Engineer: What surface does this 67-residue minibinder cover on its target, a DUF2237 domain-containing protein from Chytriomycetaceae?

Target sequence: MFSRRIIASLRAPTLPIRPPSKLTVNQHRYFALHRQSTMPNSHASTQLNVYGEPMSTCCTNPMTGFFRTGSCETDEVNDVGIHTVCVRITSAFLDHQKELGNDLKTPRKEFGFPGLKDGDRWCVCARRWKQSIDDGVVAKVILQSTHIKTLRVLGMSVQDLQQYSE

Starting binder: MSEELRRRLEEVARQLRPDMTREQLLRIVREFLEFAERQGASPLEMAQAQELIFQAAYRLGIFRRRQ

Predicted complex (target, then binder):
Amino acid sequence: MFSRRIIASLRAPTLPIRPPSKLTVNQHRYFALHRQSTMPNSHASTQLNVYGEPMSTCCTNPMTGFFRTGSCETDEVNDVGIHTVCVRITSAFLDHQKELGNDLKTPRKEFGFPGLKDGDRWCVCARRWKQSIDDGVVAKVILQSTHIKTLRVLGMSVQDLQQYSE
Amino acid sequence: MSEELRRRLEEVARQLRPDMTREQLLRIVREFLEFAERQGASPLEMAQAQELIFQAAYRLGIFRRRQ
Repeated sequence: MFSRRIIASLRAPTLPIRPPSKLTVNQHRYFALHRQSTMPNSHASTQLNVYGEPMSTCCTNPMTGFFRTGSCETDEVNDVGIHTVCVRITSAFLDHQKELGNDLKTPRKEFGFPGLKDGDRWCVCARRWKQSIDDGVVAKVILQSTHIKTLRVLGMSVQDLQQYSE
Repeated sequence: MSEELRRRLEEVARQLRPDMTREQLLRIVREFLEFAERQGASPLEMAQAQELIFQAAYRLGIFRRRQ
């Protein structure tokens, strides 16, 4: 049986699938003809930052983002870590994350991962960034490059995030 | 990360090929995640593993060929 945490993480955040029952024409199929078949290929659509604007690039050197586009883009199916927060990396943040089991500092040559260093920008898992904040280790965020999903995932408002803005 | 998960992660990395499509990569990643879940991996452990897989895929050019 699947772990409850993983199942909840992969299923629960999806948008309501139930169509507005009578307002749609039937829906025929509520888009049945098209919508689900394009999900993996529809990354062409613009994703929004916490301000509701088109999300800005986080960093291309190192190339970041779950899909390695340089922006903190995410999806409902594959990005289980919710890599939505564009963080200005500091040595203190890296050391803290490593102590918590999220080693972003050590190079892993077998994967071509060079390790992050002070001053890098990186799309960090939302819950990992929140752990750091909750423990008093503040790494600033670039809000124009931080995905709007972060608000829902962390239960924070834009105003809450602004106090950590760079 | 458990030794079993780490070993499977390294196996995934060895399966990656420069000519692989994004679709093939995502399928491999989903299979890995199902395995990791069966092994009791936490969501954060799985996210860390995905990070490494996608970095390897980026180095091989898999993401750069799709426009």

Analyst: Mostly loops, including target Phe66, Arg68, Asn78 and Phe111, met chiefly by the binder's third helix. Every structure and outcome here comes from prediction, not measurement. Each step modifies the incumbent, the best design so far.

Engineer: True or false: the Arg30Thr, Leu44Tyr and Tyr58Thr variant would outperform the incumbent.

Analyst: False, it is predicted to underperform badly. Originally, binder Arg30 hydrogen-bonds to target Asn78, Leu44 meets target Arg128, and Tyr58 rests against target Met63 and Arg68. The variant cannot be placed reliably, and no single swap can take the blame.

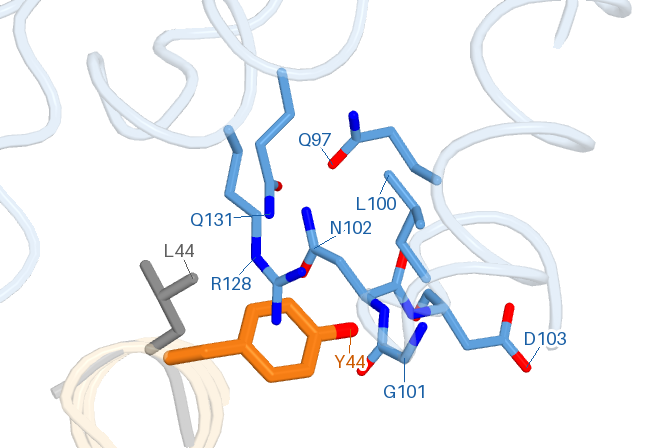
Leu44Tyr overlaid on the earlier pose, old side chain gray and new orange, with target residues including Asn102 and Arg128 in blue. Here and below, any dashes link polar atoms that lie close in one sampled model; the text goes by what most predictions agree on, which may be fewer bonds.

Engineer: Would you expect Leu26Phe to help engage the target?

Analyst: Yes, it should help, and it is carried forward. This helix 2 position keeps its contact with target Asn78 and adds target Phe67, probably because the larger ring reaches an aromatic partner that leucine misses.

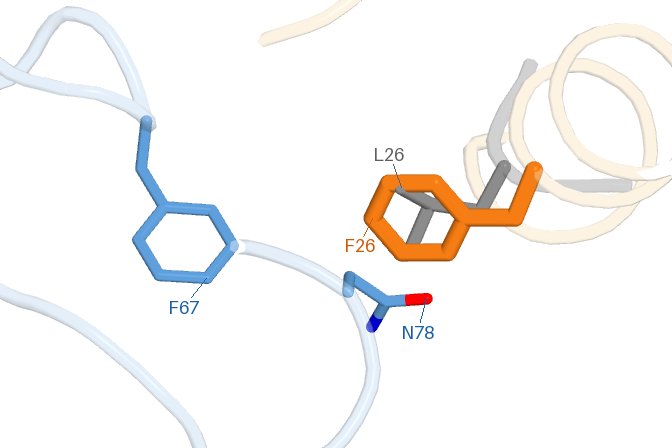
Leu26Phe with target Phe67 and Asn78.

Engineer: Do Leu9Ala, Arg30Glu and Arg65Thr make the association less stable?

Analyst: Yes, far less stable in the prediction, with no dependable pose. In the incumbent, Leu9 on helix 1 lies against target Phe111, Arg30 now only grazes target Ile7, and loop residue Arg65 has no lasting partner. Lost packing or added negative charge could be responsible.

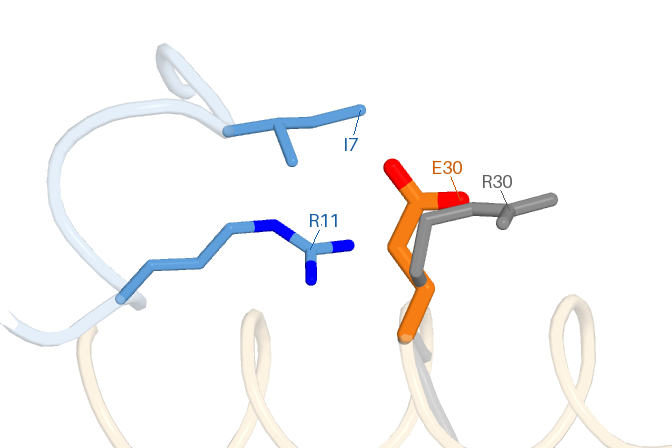
Arg30Glu overlaid on the earlier pose, with target Ile7 and Arg11.

Engineer: True or false: Ala47Met, Arg59His and Phe63Asp together would beat the incumbent.

Analyst: False, predicted binding is far worse, with no credible placement. On helix 3, Ala47 had brushed target Val80, Gly81, His83 and Cys125, while Arg59 hydrogen-bonded to the backbone of target Lys109 and Glu110. Loop residue Phe63 skimmed target Phe67. The three effects cannot be separated.

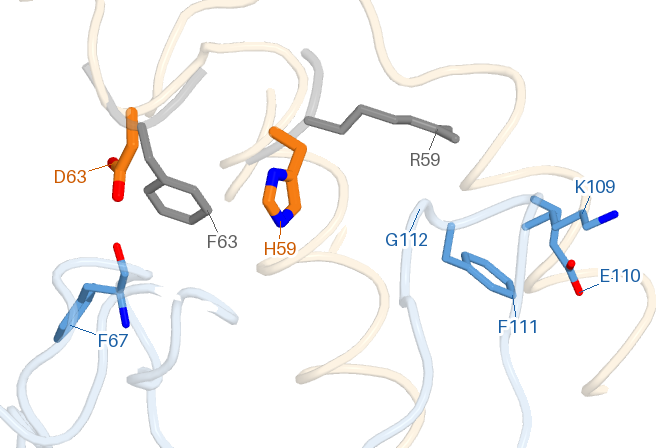
Arg59His and Phe63Asp overlaid on the earlier pose, with target Phe67 and Lys109 through Gly112.

Engineer: Should Phe54Trp help engagement?

Analyst: No, it should hinder it severely. Phe54, on helix 3, sits against target Phe66, whereas tryptophan leaves the pose uncertain. The double ring may be too bulky here.

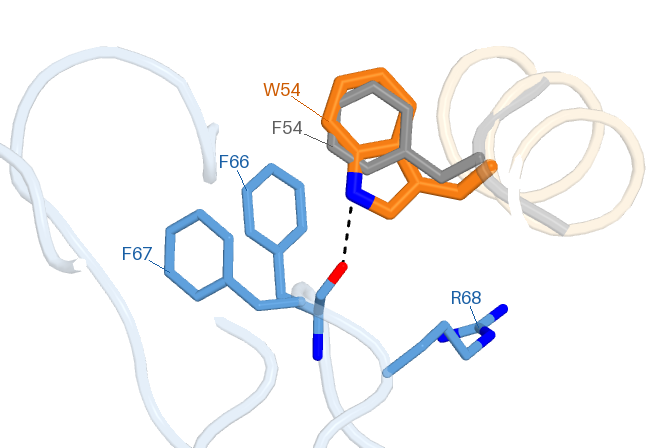
Phe54Trp with target Phe66, Phe67 and Arg68.

Engineer: Does Arg30Asp destabilize the association?

Analyst: Yes, predicted stability falls sharply, and no trustworthy pose emerges. Arginine's faint contact with target Ile7 hardly explains that. Negative charge may be unwelcome at this helix 2 position, which would also fit the variant containing Arg30Glu.

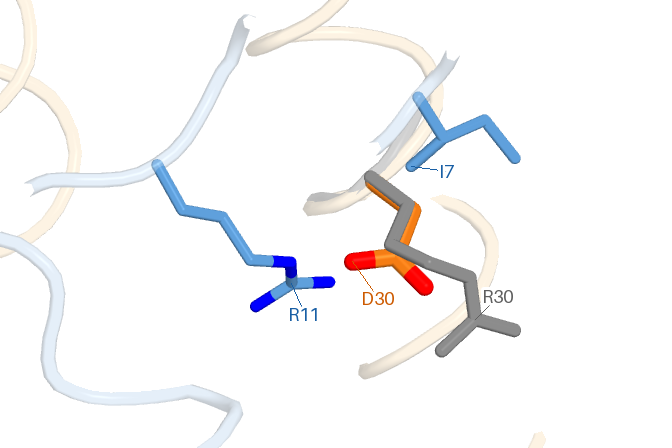
Arg30Asp overlaid on the earlier pose, with target Ile7 and Arg11.

Engineer: True or false: Leu44Tyr alone would outperform the incumbent.

Analyst: False, the two are predicted to tie, so leucine stays. Either side chain leans from helix 3 onto target Arg128. The pose shifts and binder Glu51 gains a hydrogen bond to target His83, without net benefit.

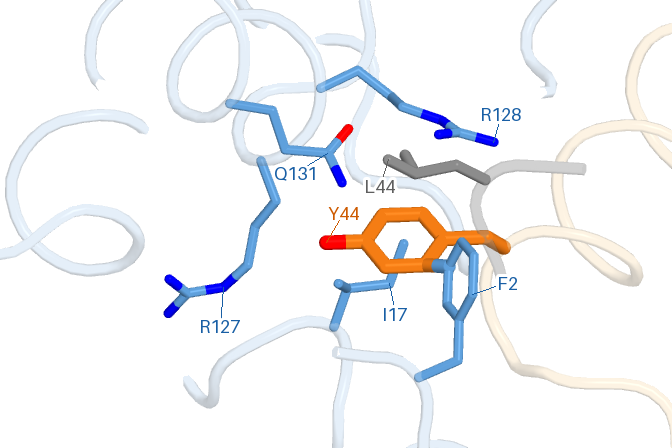
Leu44Tyr with target residues including Arg127, Arg128 and Gln131.

Engineer: Would you expect Leu52Ile to help?

Analyst: No, it should hinder engagement. This helix 3 position still touches target Arg108 and Phe111, but the binder moves, and its Glu51, Gln55 and Arg59 lose hydrogen bonds to target Trp122, Gly112 and Lys109, respectively. Branching closer to the backbone may disturb how the helix sits.

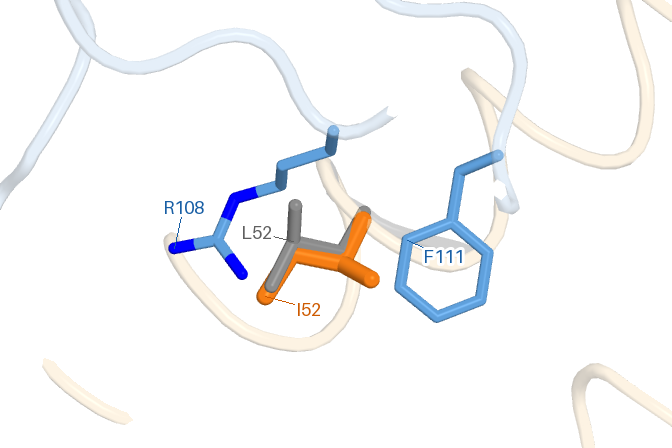
Leu52Ile with target Arg108 and Phe111, the old binder overlaid on the new pose.

Engineer: Does Arg30Ser make the association less stable?

Analyst: No, predicted stability is about the same, and the incumbent stays. In a shifted pose, serine meets target Tyr30 while binder Phe26 leaves target Asn78. Arginine thus seems dispensable, suggesting that the trouble with Arg30Asp lies in the aspartate.

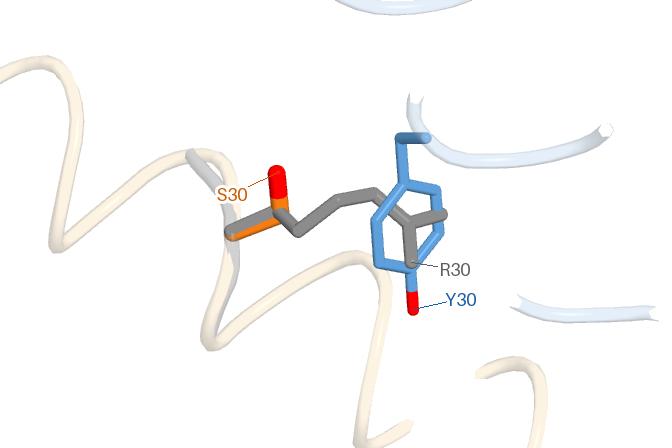
Arg30Ser with target Tyr30, the old binder overlaid on the new pose.

Engineer: True or false: Leu52Glu would bind better than the incumbent.

Analyst: False, it is predicted to do far worse, without a reliable pose. Leucine nestles against target Arg108 and Phe111. Although glutamate could in principle pair with arginine, this spot appears to need nonpolar packing.

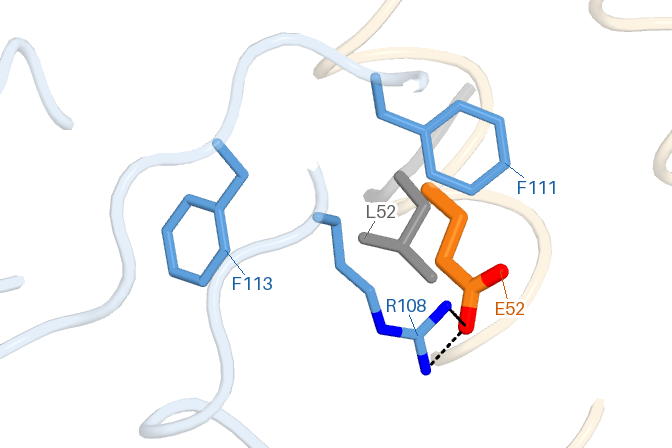
Leu52Glu with target Arg108, Phe111 and Phe113.

Engineer: Would you expect Arg6Glu to aid engagement?

Analyst: Yes, it should help, and it joins the incumbent. Arg6, on helix 1, has no steady partner, whereas glutamate forms a salt bridge with target Arg108. The pose adjusts, and binder Glu51 gains a hydrogen bond to target His83. These gains apparently outweigh repulsion from nearby target Glu110.

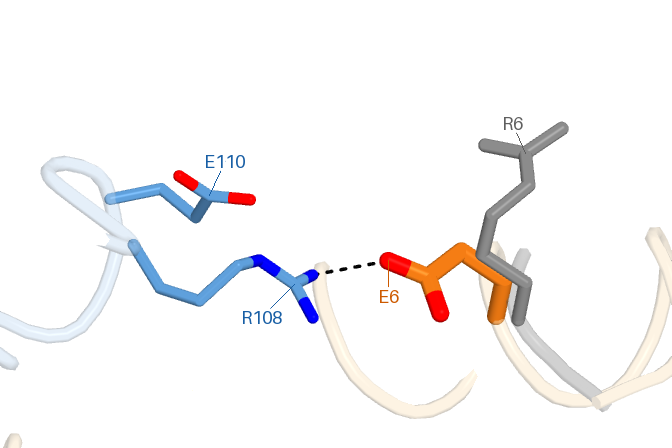
Arg6Glu with target Arg108 and Glu110.

Engineer: Does Phe54Met weaken the association?

Analyst: No, it is predicted to become far more stable, and the swap is kept. Phenylalanine by now touches target Phe66 and Phe67; methionine touches only the former. Binder Phe26 gains target Phe66 and binder Leu33 gains target Val80, though Glu51 loses its hydrogen bond to target Trp122. A slim, flexible chain may let helix 2 settle closer, consistent with tryptophan's poor showing.

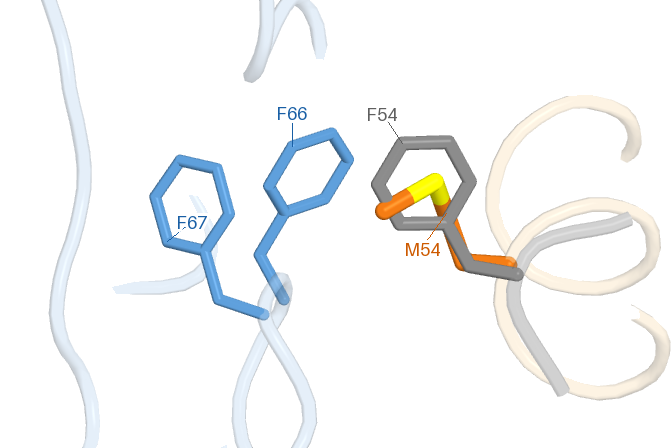
Phe54Met with target Phe66 and Phe67.

Engineer: True or false: Val12Ala, Gln48Asp and Glu51Ser together would outperform the incumbent.

Analyst: True, in the prediction, and all three carry forward. On helix 3, Asp48 trades glutamine's hydrogen bond to the target Gly101 backbone for contact with target Asn102 and a salt bridge with target Arg128. Ser51 hydrogen-bonds to target Arg68 where glutamate made a salt bridge. Position 12, on helix 1, has no steady contact either way. Binder Gln50, Leu52 and Met54 also gain target Gly81, Phe113 and Phe67, respectively. Credit belongs to the set.

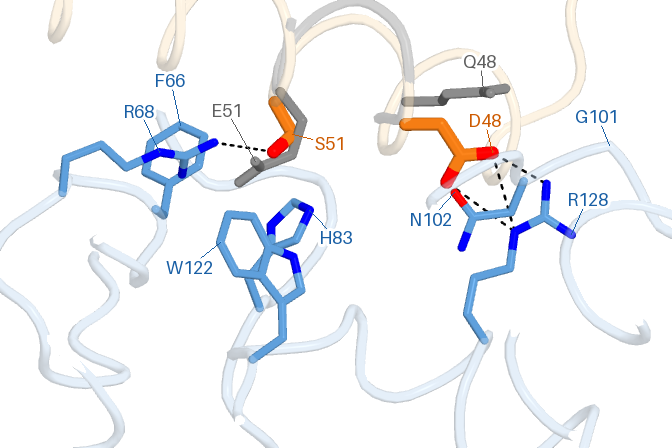
Gln48Asp and Glu51Ser with target residues including Arg68, Asn102 and Arg128.

Engineer: Should Pro43Ile help the binder engage?

Analyst: No, it should hinder it greatly, leaving no convincing pose. Pro43 has no steady target contact in the incumbent, so contacts don't explain this. Proline may help define the start of helix 3.

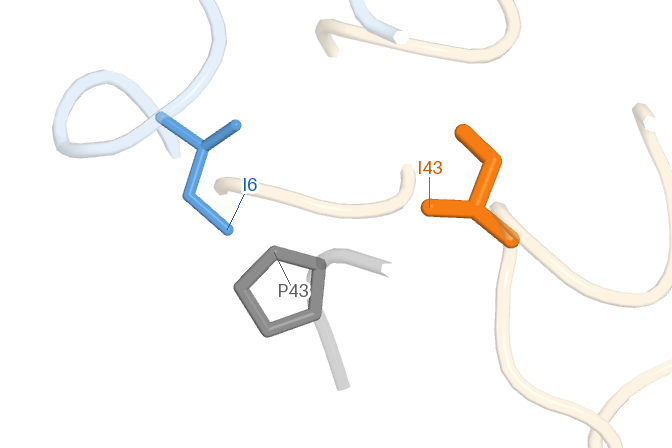
Pro43Ile overlaid on the earlier pose, with target Ile6.

Engineer: Do Glu34Ala, Tyr58His and Arg66Glu make the association less stable?

Analyst: No, computed stability is about the same, and none is kept. Histidine on helix 3 preserves tyrosine's contacts with target Met63 and Arg68. Binder positions 34, on helix 2, and 66, in the tail, lack steady partners before and after. Binder Gln50 loses its hydrogen bond to target Gly81.

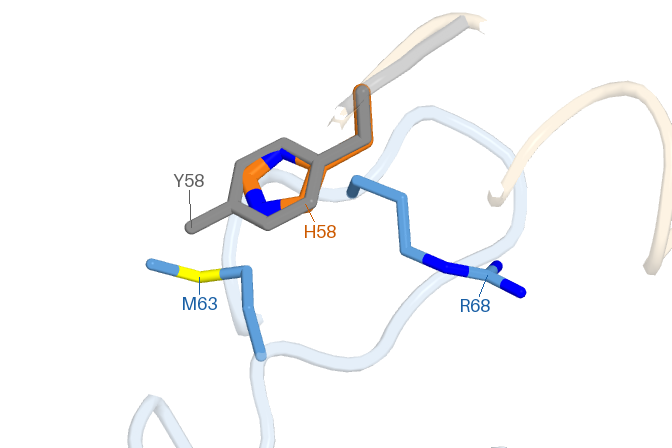
Tyr58His with target Met63 and Arg68.

Engineer: True or false: Phe63Leu would outperform the incumbent.

Analyst: False, it is predicted to fall far behind. Binder Phe63 rests on target Phe67, while leucine meets target Asn78 in a different overall pose. The aromatic pairing may help orient the binder.

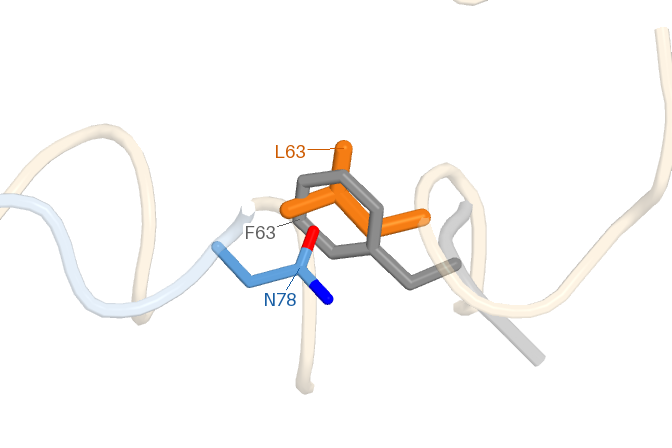
Phe63Leu with target Asn78, the old binder overlaid on the new pose.

Engineer: Would you expect Tyr58His alone to help?

Analyst: No, predicted engagement seems unaffected, so tyrosine stays. Both rings lie against target Met63 and Arg68, suggesting that tyrosine's hydroxyl adds little.

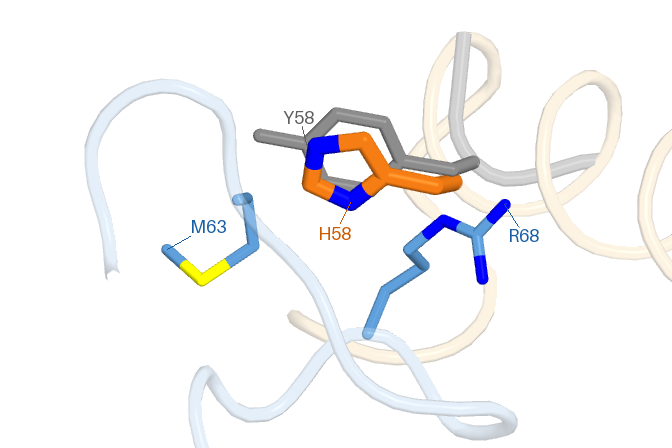
Tyr58His with target Met63 and Arg68.

Engineer: Does Ala47Gly destabilize the association?

Analyst: No, modelled stability is about the same, and alanine remains. Its light contacts give way to a backbone hydrogen bond with target His83, which binder Gln50 and Ser51 now also touch. Glycine's low helix propensity may offset those gains.

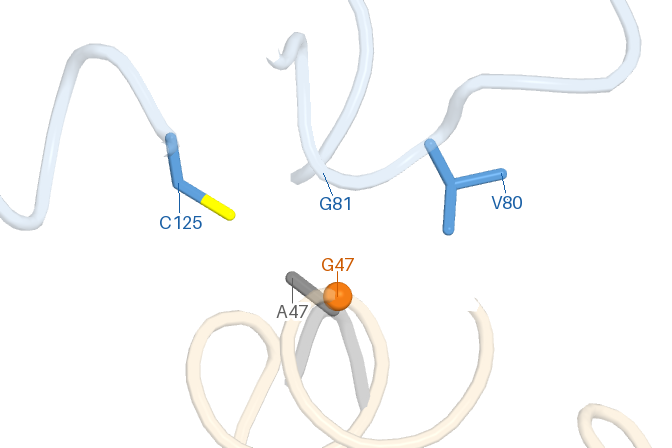
Ala47Gly with target Val80, Gly81 and Cys125.

Engineer: True or false: Met46Gln would beat the incumbent.

Analyst: False, the prediction is a tie, and methionine stays. This helix 3 position goes from no steady contact to grazing target Ile6, apparently too little to matter.

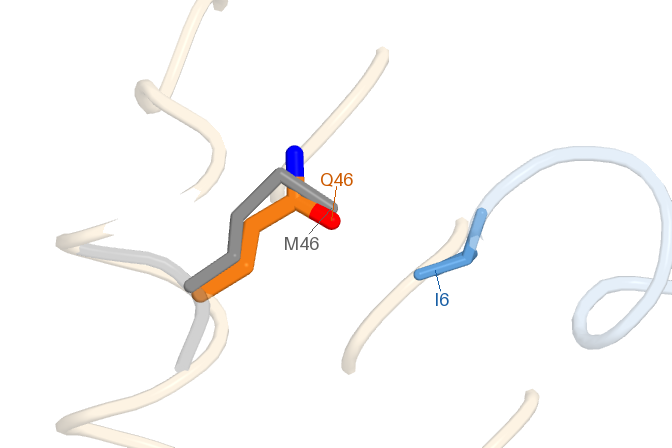
Met46Gln with target Ile6.

Engineer: Which design is best overall?

Analyst: The one carrying Arg6Glu, Val12Ala, Leu26Phe, Gln48Asp, Glu51Ser and Phe54Met. It is predicted to bind far better than the start, with a confidently modelled interface.

Its sequence: MSEELERRLEEAARQLRPDMTREQLFRIVREFLEFAERQGASPLEMADAQSLIMQAAYRLGIFRRRQ

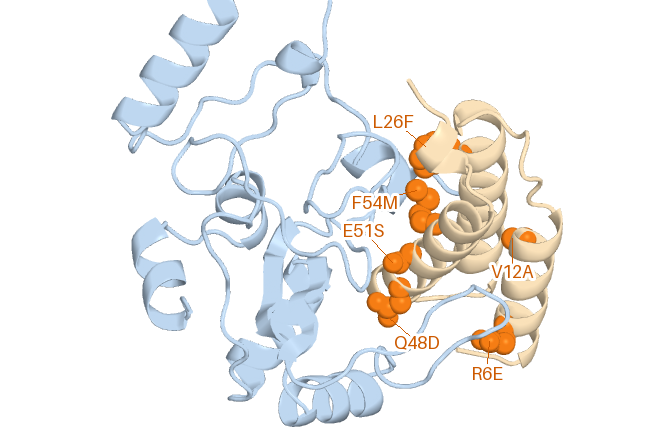
The final complex, target pale blue and binder pale orange, with side chains that differ from the start as orange spheres.

Engineer: What does this target want from a binder?

Analyst: The predictions favor nonpolar cover for two aromatic patches. Target Phe66 and Phe67 suit phenylalanine at binder positions 26 and 63, with flexible methionine at 54. Target Phe111 takes binder Leu52, alongside Leu9, Ala13 and Ala56.

Around these, the favored design sets acids against target arginines: Glu6 with target Arg108, and Asp48 with target Arg128. Binder Ser51 and Gln55 hydrogen-bond to target Arg68, while Gln50 and Arg59 hold the target's backbone. Support for Asp48 and Ser51 comes only from a combined step.

Binder positions 44, 46, 47 and 58 tolerate the single swaps tried, without gain. The predictions argue against tryptophan at 54, isoleucine or glutamate at 52, aspartate at 30, leucine at 63 and isoleucine in place of Pro43.